Antibody Fv variants against a bacterial HicA toxin

The target is a bacterial HicA family toxin of a type II toxin-antitoxin system: MSGHHPPLSCAQVKSILKKLGFEPQPQKGTSHEHWKKRENGQLFKVTVDCPKQPFSHDLIRYMARQAGVTVKQFYDALRD

The starting Fv, numbered sequentially along each chain, is: VH: QVQLQESGPGLVKPSQTLSLTCSFSGFSIDSGYIEVGWIRQPSGKGLEWLAYIFSNDMITYNPSLKSRLTISKDTSKNQVSLKITSVTAADTAVYFCARESLRGIDYWGQGTLVTVSS VL: DIQMTQSTSSLSASVGDRVTITCRASQRIDDEQAWYQQKPGKAVKLLIYYESSLYSGVPSRFSGSGSGTDYTLTISSLQQEDFATYFCQQMPALPFTFGQGTKLEIK

Co-folded model of the target and the binder:
């Protein structure tokens, strides 16, 4: 696949979300971790289910959509 | 097996609130990597995205309409609803319920016509 | 906002023809462009996602291509059931936007 985007670990996704300006929220008794950011009047919420790591490209695409960024922007934040 | 069906008022007077309901089957909004929402089409015109609600309850609105839109879900009934306040003739359109998956909008309802007229 | 422009609003063709419908984005799109088919009284159908991936159940005579700002939908051998209006869409940029549509009429 041109422009290969490898699977990511939960730690890598959390690092990306921090760099994109997201803050983790208190968990409510599930494996789902919620990360939130408010930007330009829009509340963004990303759900991270760490037991599903390494996250597939499809799951990364869905998390990028929740974060309001492109897949390219999501992976670029990992290198920042 | 996935199906979506819109229900709406048909006719709404200017300045009133337009309420729409989407009933769906074959999936649950809380159990996937999906969003469900609304797209409209004025007669003879293009498609305009209005709002999505995500499985994790995140909501996105079209910024040009955000102040007038409210989307909500009722997971136990497999329903998603949209309200548009202060309607005008510009809100006359066919309203579609849509499911966005990881691969695009793979299921649409047949649409329901809403006319705003006095 | 990213505007999607389908410069041709109506196109006439005969059964068996190769038909190309174009769509231009006002700025570059990374990877989430799609094509839809709309017929009166029917639910809208997804044809192509990710620029060139054929959605399940869509006939192989449909194909998509393009990158950056220029995208095309091609029907390699037009069939009678293909008369419809075709829309392009961009995602993930908010607001999600569609082209104005191209109505394909069969002679």
């Amino acid at each position: 696949m041109s422009g290969h985007h490898p699977p990511l670990s939960c730690a890598q996704v959390k690092s990306i979300l921090k760099k994109l300006g997201f803050e983790p929220q208190p968990q409510k008794g599930t494996s789902h971790e919620h990360w939130k950011k408010r930007e330009n009047g829009q509340l963004f919420k990303v759900t991270v289910d760490c037991p599903k790591q390494p996250f597939s490209h499809d799951l990364i695409r869905y998390m990028a959509r929740q974060a309001g960024v492109t897949v390219k922007q999501f992976y670029d934040a990992l290198r920042d | 097996q996935v199906q979506l069906q819109e229900s709406g008022p048909g006719l709404v007077k200017p300045s009133q609130t337009l309420s729409l309901t989407c009933s769906f089957s074959g999936f649950s909004i809380d159990s996937g990597y999906i969003e469900v929402g609304w797209i409209r089409q004025p007669s003879g015109k293009g498609l305009e995205w209005l709002a999505y609600i995500f499985s994790n309850d995140m909501i996105t609105y079209n910024p040009s309409l955000k102040s007038r839109l409210t989307i909500s879900k009722d997971t136990s009934k497999n329903q998603v609803s949209l309200k548009i306040t202060s309607v005008t003739a510009a809100d006359t359109a066919v309203y579609f319920c849509a499911r966005e998956s990881l691969r695009g909008i793979d299921y649409w309802g047949q649409g329901t016509l809403v006319t705003v007229s006095s | 906002d990213i505007q999607m422009t389908q410069s041709t609003s109506s196109l006439s063709a005969s059964v068996g023809d190769r038909v190309t419908i174009t769509c231009r984005a006002s700025q570059r799109i990374d990877d989430e462009q799609a094509w839809y088919q709309q017929k009166p009284g029917k639910a809208v159908k997804l044809l192509i996602y990710y620029e060139s991936s054929l959605y399940s159940g869509v006939p192989s005579r449909f194909s998509g291509s393009g990158s950056g700002t220029d995208y095309t939908l091609t029907i390699s051998s037009l069939q009678q059931e293909d008369f419809a209006t075709y829309f392009c869409q961009q995602m993930p940029a908010l607001p999600f936007t569609f082209g104005q549509g191209t109505k394909l009429e069969i002679k």

All structures and binding outcomes here are computational estimates, and none has been measured.

Step 1 is VL D30T+Y50E+L94E. In the starting design, our first parent, VL D30 hydrogen-bonds to target T70, VL Y50 lies against target R61 and hydrogen-bonds to it, and VL L94 rests on target F44. Computed binding goes down sharply, and the variant cannot be placed reliably on the toxin. A carboxylate beside a phenyl ring is a plausible liability, but the three mutations cannot be judged separately.

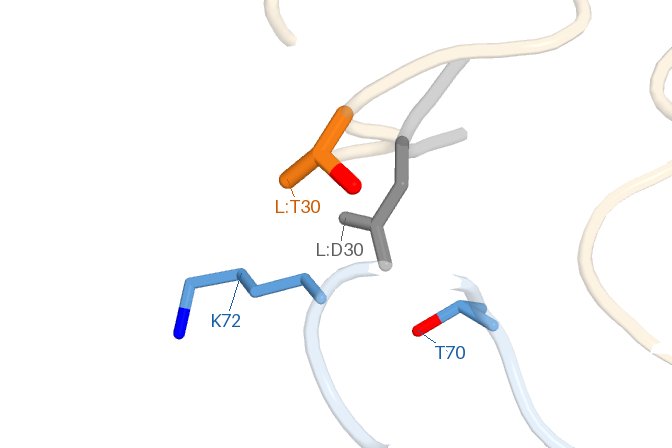
VL D30T is shown near target T70 and K72, with the old side chain gray, the new one orange and target residues blue. These views use one predicted model apiece and draw its polar contacts as dashes; the text follows the consensus of the predictions, so the two can differ.

Step 2 is VH N56Q, in CDR-H2. The asparagine sits against target K45, shares backbone-mediated hydrogen bonds with it, and also bonds to target T47. The predicted effect is strongly negative, with no dependable model of the complex. Glutamine offers the same amide one methylene farther out, which suggests that reach matters here as well as chemistry.

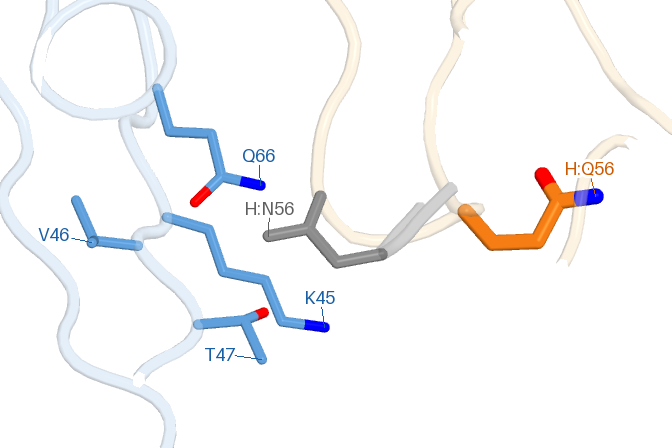
VH N56Q is laid onto the parent's pose beside target K45, V46, T47 and Q66.

Step 3, VH N56W, replaces the same partner of target K45 and T47 with an indole. This is a far poorer predicted binder, again without a trustworthy pose. Both replacements are larger than asparagine, so there is probably little spare room against this target strand.

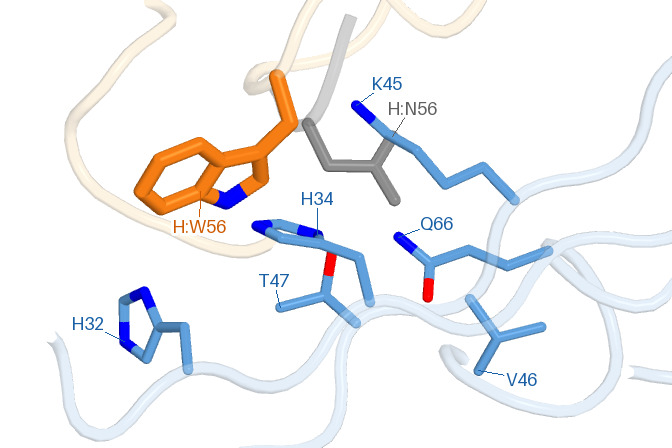
VH N56W is shown with target H32, H34, K45, V46, T47 and Q66.

Step 4 is VL M91S, in CDR-L3, where methionine leans on target R65. Computed binding goes up, and this variant becomes the parent. The serine only grazes R65, and VH F54 and VH S101 also lose contact with that arginine, so the contacts do not explain the gain. Perhaps a small polar side chain relieves crowding around the charged group.

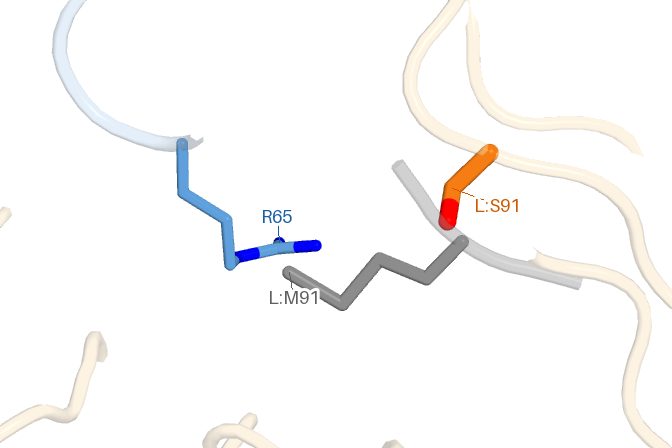
VL M91S is shown beside target R65.

Step 5 is VH Y33P, in CDR-H1. The parent's tyrosine spreads across D58, L59 and Y62 of a target helix. The mutation is predicted to be damaging. Proline keeps only the Y62 contact; elsewhere, VH F54 regains target R65 while VH N56 stops packing against target K45. The small ring probably covers too little of the helix.

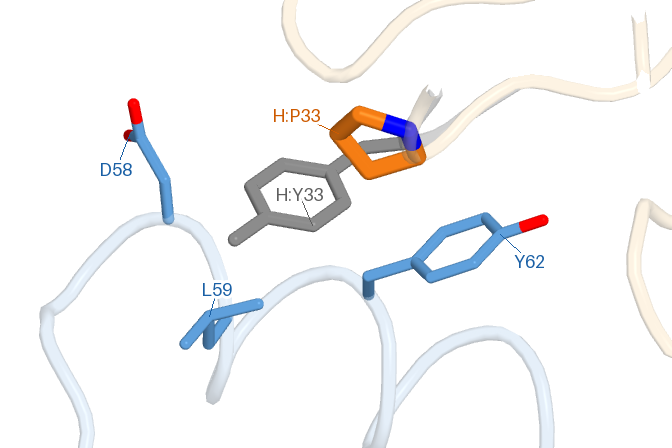
VH Y33P is shown with target D58, L59 and Y62.

Step 6, VH G32I, adds a side chain where glycine just brushes target Y62. Computed binding is about level, and the parent stays. Isoleucine packs against Y62 and several VH contacts with target R65 appear, but losses include VH F54's contact with Y62 and the salt bridge from VH R103 to target D58. It looks like an even trade.

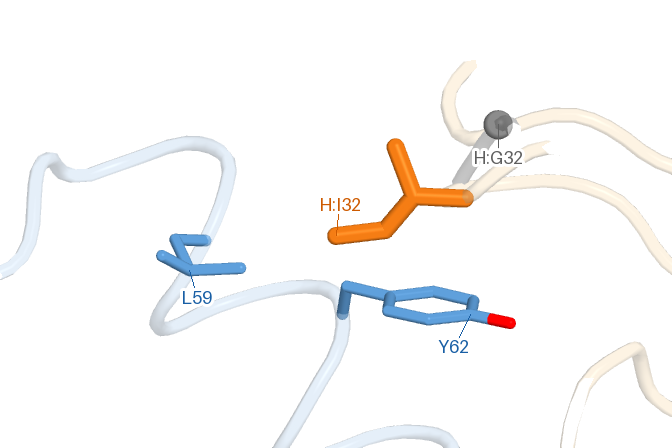
VH G32I is shown next to target L59 and Y62.

Step 7 combines VH S101G with VL E32Q+Q33L. Of the old residues, only VL E32 has a steady contact, a salt bridge to target R65. The combination is predicted to be advantageous, and all three mutations pass into the parent. The backbone of VH G101 now hydrogen-bonds to R65, while VL Q32 lies against target T70 and V71 and bonds to the V71 backbone. VL L33 makes no persistent target contact. Glycine may let CDR-H3 settle against the arginine, and leucine may support CDR-L1 from within, but no single mutation can be credited.

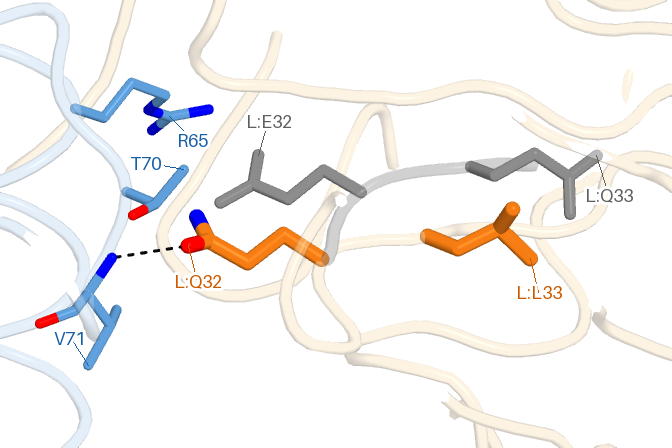
VL E32Q+Q33L is shown with target R65, T70 and V71.

Step 8 is VL L94W, at a leucine now touching target Q42 and F44. It is predicted to be tolerated, without clear gain, and is not kept. Tryptophan covers the same two residues. Polar contacts appear elsewhere with target D58, R61 and R65, while some packing on target Q42, T70 and K72 goes. The site seems to accept a larger hydrophobic group without rewarding it.

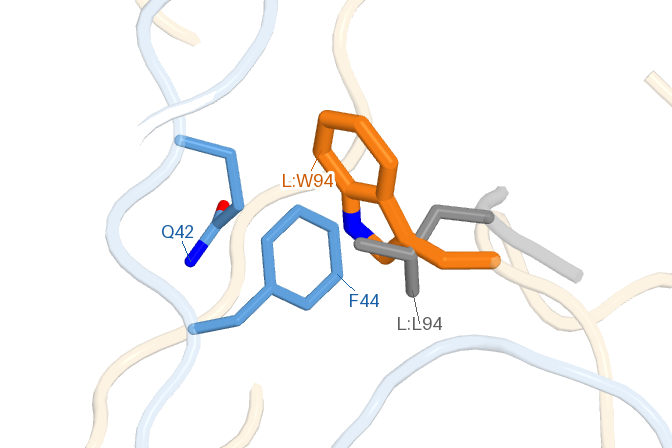
VL L94W is shown against target Q42 and F44.

Step 9 joins VH R103P to VL S91V+P92L. In the parent, VH R103 forms a salt bridge with target D58, VL S91 skims target R65, and VL P92 nestles against target R65, V69 and T70. Computed binding falls steeply. None of the new residues makes more than a glancing contact, and the neighbouring VH L102 comes away from target D58 and Y62. Beyond the lost charge pair, adding a proline to one CDR3 and removing one from the other may reshape both loops.

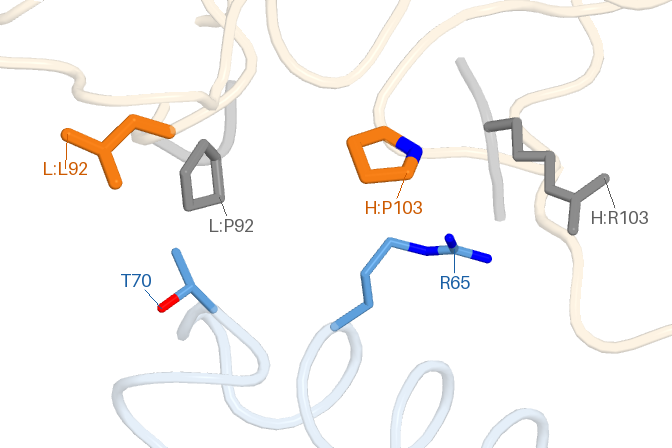
VL P92L and VH R103P are shown near target R65 and T70, with the parent laid onto the new pose.

Step 10 is VH G101Q, at the glycine whose backbone bonds to target R65. The predicted effect is neutral, so glycine stays. Glutamine has no lasting target contact, but among other shifts the VH Y61 backbone gains a hydrogen bond to target Q42. Apparently neither the glycine nor its bond is essential.

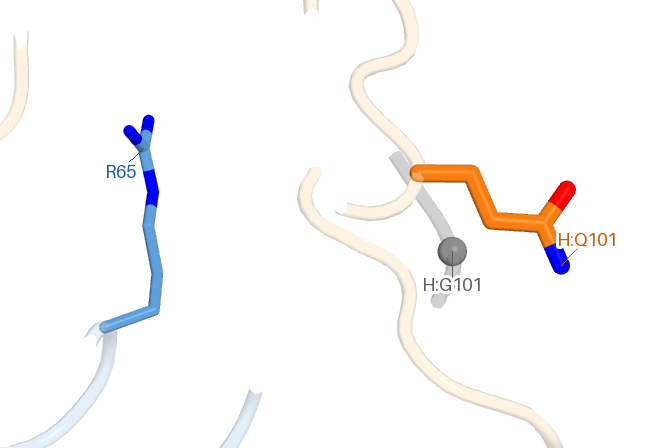
VH G101Q is shown beside target R65.

Step 11 is VH Y33N+M58Q with VL Y50D. Here VH Y33 hydrogen-bonds to target K52 and covers target L59 and Y62, VH M58 lies among target F44, K45 and Q66, and VL Y50 rests on target R61. The set is expected to hurt badly, and no credible binding pose emerges. Each mutation trades nonpolar surface for a polar group, so lost packing is a reasonable guess, though the share of each is unknown.

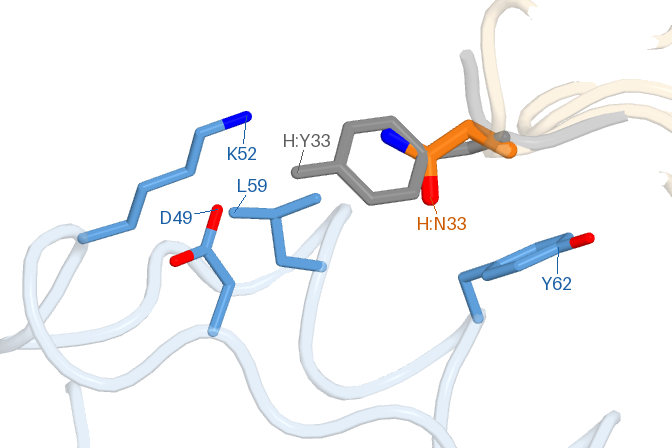
VH Y33N is shown with target D49, K52, L59 and Y62, the variant laid onto the parent's pose.

Step 12 is VH Y33N+I34V+S55G. The tyrosine again starts on target K52, L59 and Y62; the VH I34 backbone bonds to Y62, which VH S55 scarcely reaches. The variant is a poorer predicted binder. VH N33 keeps Y62 and adds a backbone bond to target R65 but gives up K52 and L59. VH V34 loses the backbone bond, and VH G55 remains marginal. Together with step 5, this suggests a preference for a broad ring at VH 33, although the other mutations may contribute.

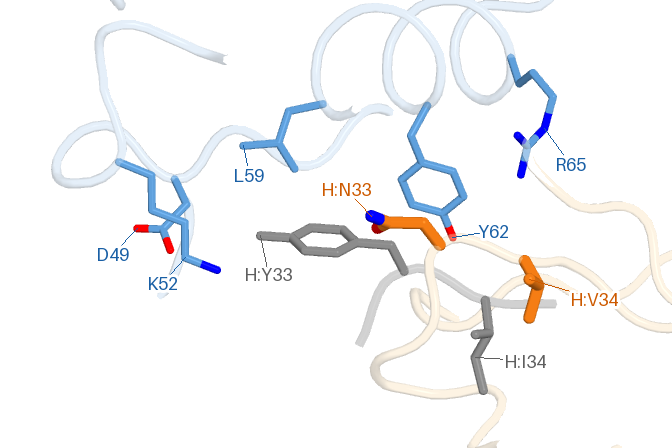
VH Y33N+I34V is shown with target D49, K52, L59, Y62 and R65.

Step 13 brings together VH E100L and VL S53N+P92Y. VH E100 lies against target R65 in a salt bridge, VL S53 has no regular target partner, and VL P92 touches target R65, V69 and T70. The predicted effect is heavily negative. Leucine still meets R65 but cannot pair with its charge, asparagine stays out of contact, and tyrosine retains only T70. Either the missing salt bridge or the altered CDR-L3 could account for the drop.

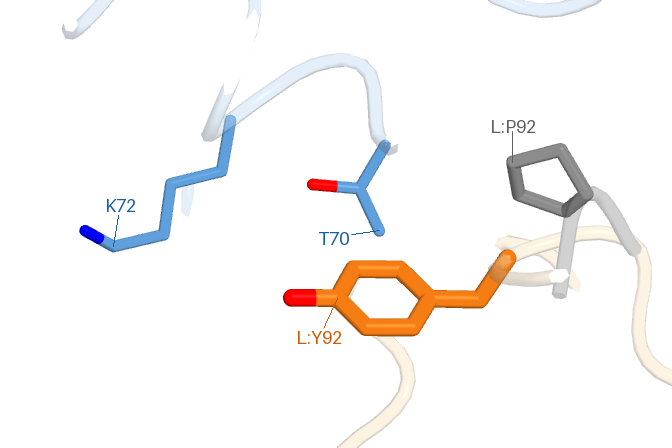
VL P92Y is shown near target T70 and K72, with the parent laid onto the new pose.

Step 14, VL Q32E, restores the starting residue where glutamine contacts target T70 and V71. This is a better predicted binder and becomes the parent. Glutamate keeps the T70 packing and the bond to the V71 backbone, and adds a salt bridge to target R61. The two side chains are nearly the same shape, so charge is the likely reason. By inference, the gain in step 7 comes from one or both of its other mutations.

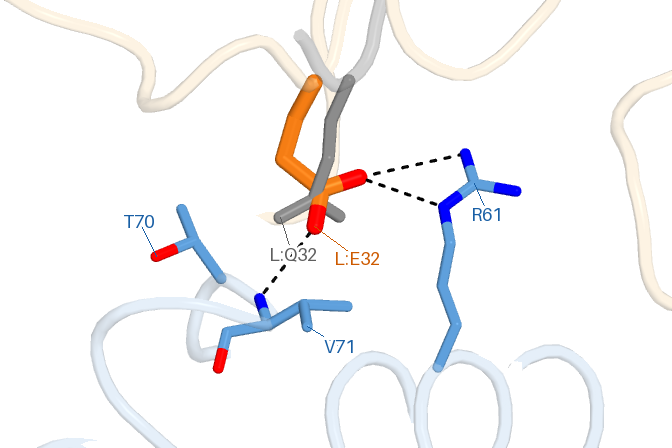
VL Q32E is shown with target R61, T70 and V71.

Step 15 is VL P92Y alone. In this parent the proline fits against target R65, G68, V69 and T70. Computed binding goes down a long way. Tyrosine holds only T70, and VL D30 loses its grip on that threonine, although some contacts form elsewhere. Proline's compact ring and restricted backbone probably suit this target loop. This mutation could be enough to explain step 13, leaving the cost of VH E100L unresolved.

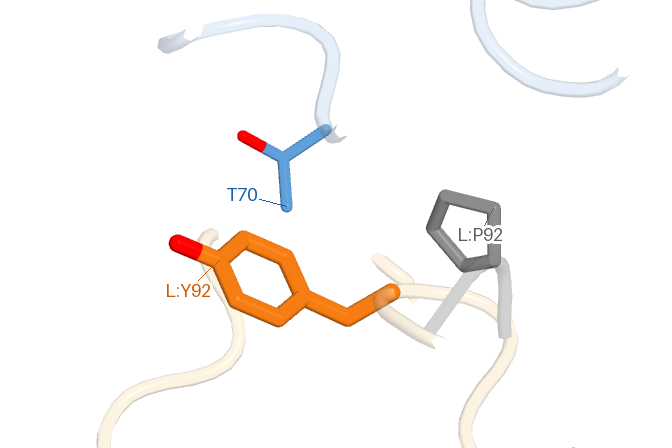
VL P92Y is shown beside target T70, with the parent laid onto the new pose.

Step 16 is VH M58Y, at the methionine lodged among target F44, K45 and Q66. It is predicted to be severely damaging, and the complex cannot be modelled with confidence. A flexible, unbranched side chain can presumably fit between strand and helix where a rigid ring cannot.

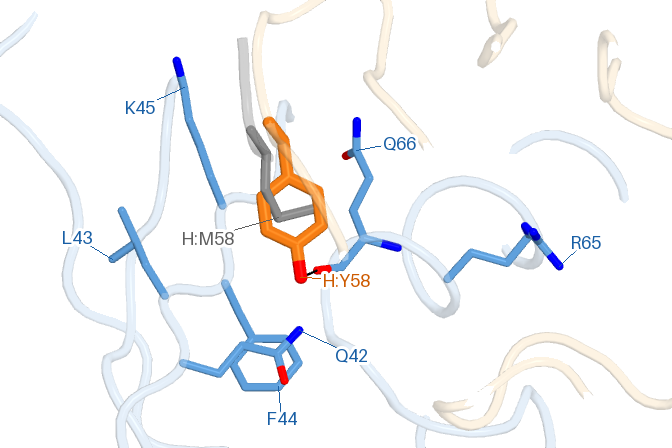
VH M58Y is shown with target Q42, L43, F44, K45, R65 and Q66.

The best design overall comes from step 14 and is a far better predicted binder than the start, with a confidently modelled interface. It carries VH S101G and VL Q33L+M91S: VH: QVQLQESGPGLVKPSQTLSLTCSFSGFSIDSGYIEVGWIRQPSGKGLEWLAYIFSNDMITYNPSLKSRLTISKDTSKNQVSLKITSVTAADTAVYFCAREGLRGIDYWGQGTLVTVSS VL: DIQMTQSTSSLSASVGDRVTITCRASQRIDDELAWYQQKPGKAVKLLIYYESSLYSGVPSRFSGSGSGTDYTLTISSLQQEDFATYFCQQSPALPFTFGQGTKLEIK

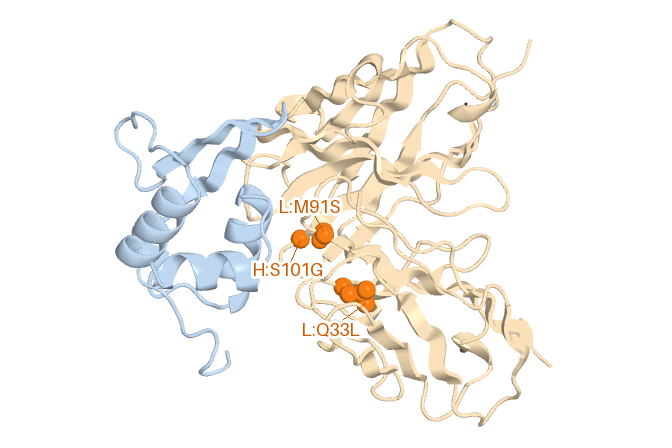
The whole final complex has the target in pale blue and the Fv in pale orange, with side chains that differ from the start as orange spheres.

The predictions favor a binder that matches the charges on the target helix. VH E35 and VH E100 pair with target R65, VL E32 with target R61, and VH R103 with target D58, although only the charge at VL 32 is tested alone. Around these pairs, the favored design packs aromatic or hydrophobic side chains against the helix, notably VH Y33, VH L102 and VL Y50. Beside R65, a small serine is preferred to methionine at VL 91.

Along the target strand, the predictions favor a short amide at VH 56 for target K45 and T47, a flexible methionine at VH 58, and a hydrophobic residue, leucine or tryptophan, at VL 94 over target F44. The target loop from G68 to T70 is best met by proline at VL 92. VH 32 and VH 101 show some latitude. The changes to avoid, as judged by computed binding, are larger side chains at VH 56, tyrosine at VH 58 or VL 92, and loss of the aromatic ring at VH 33.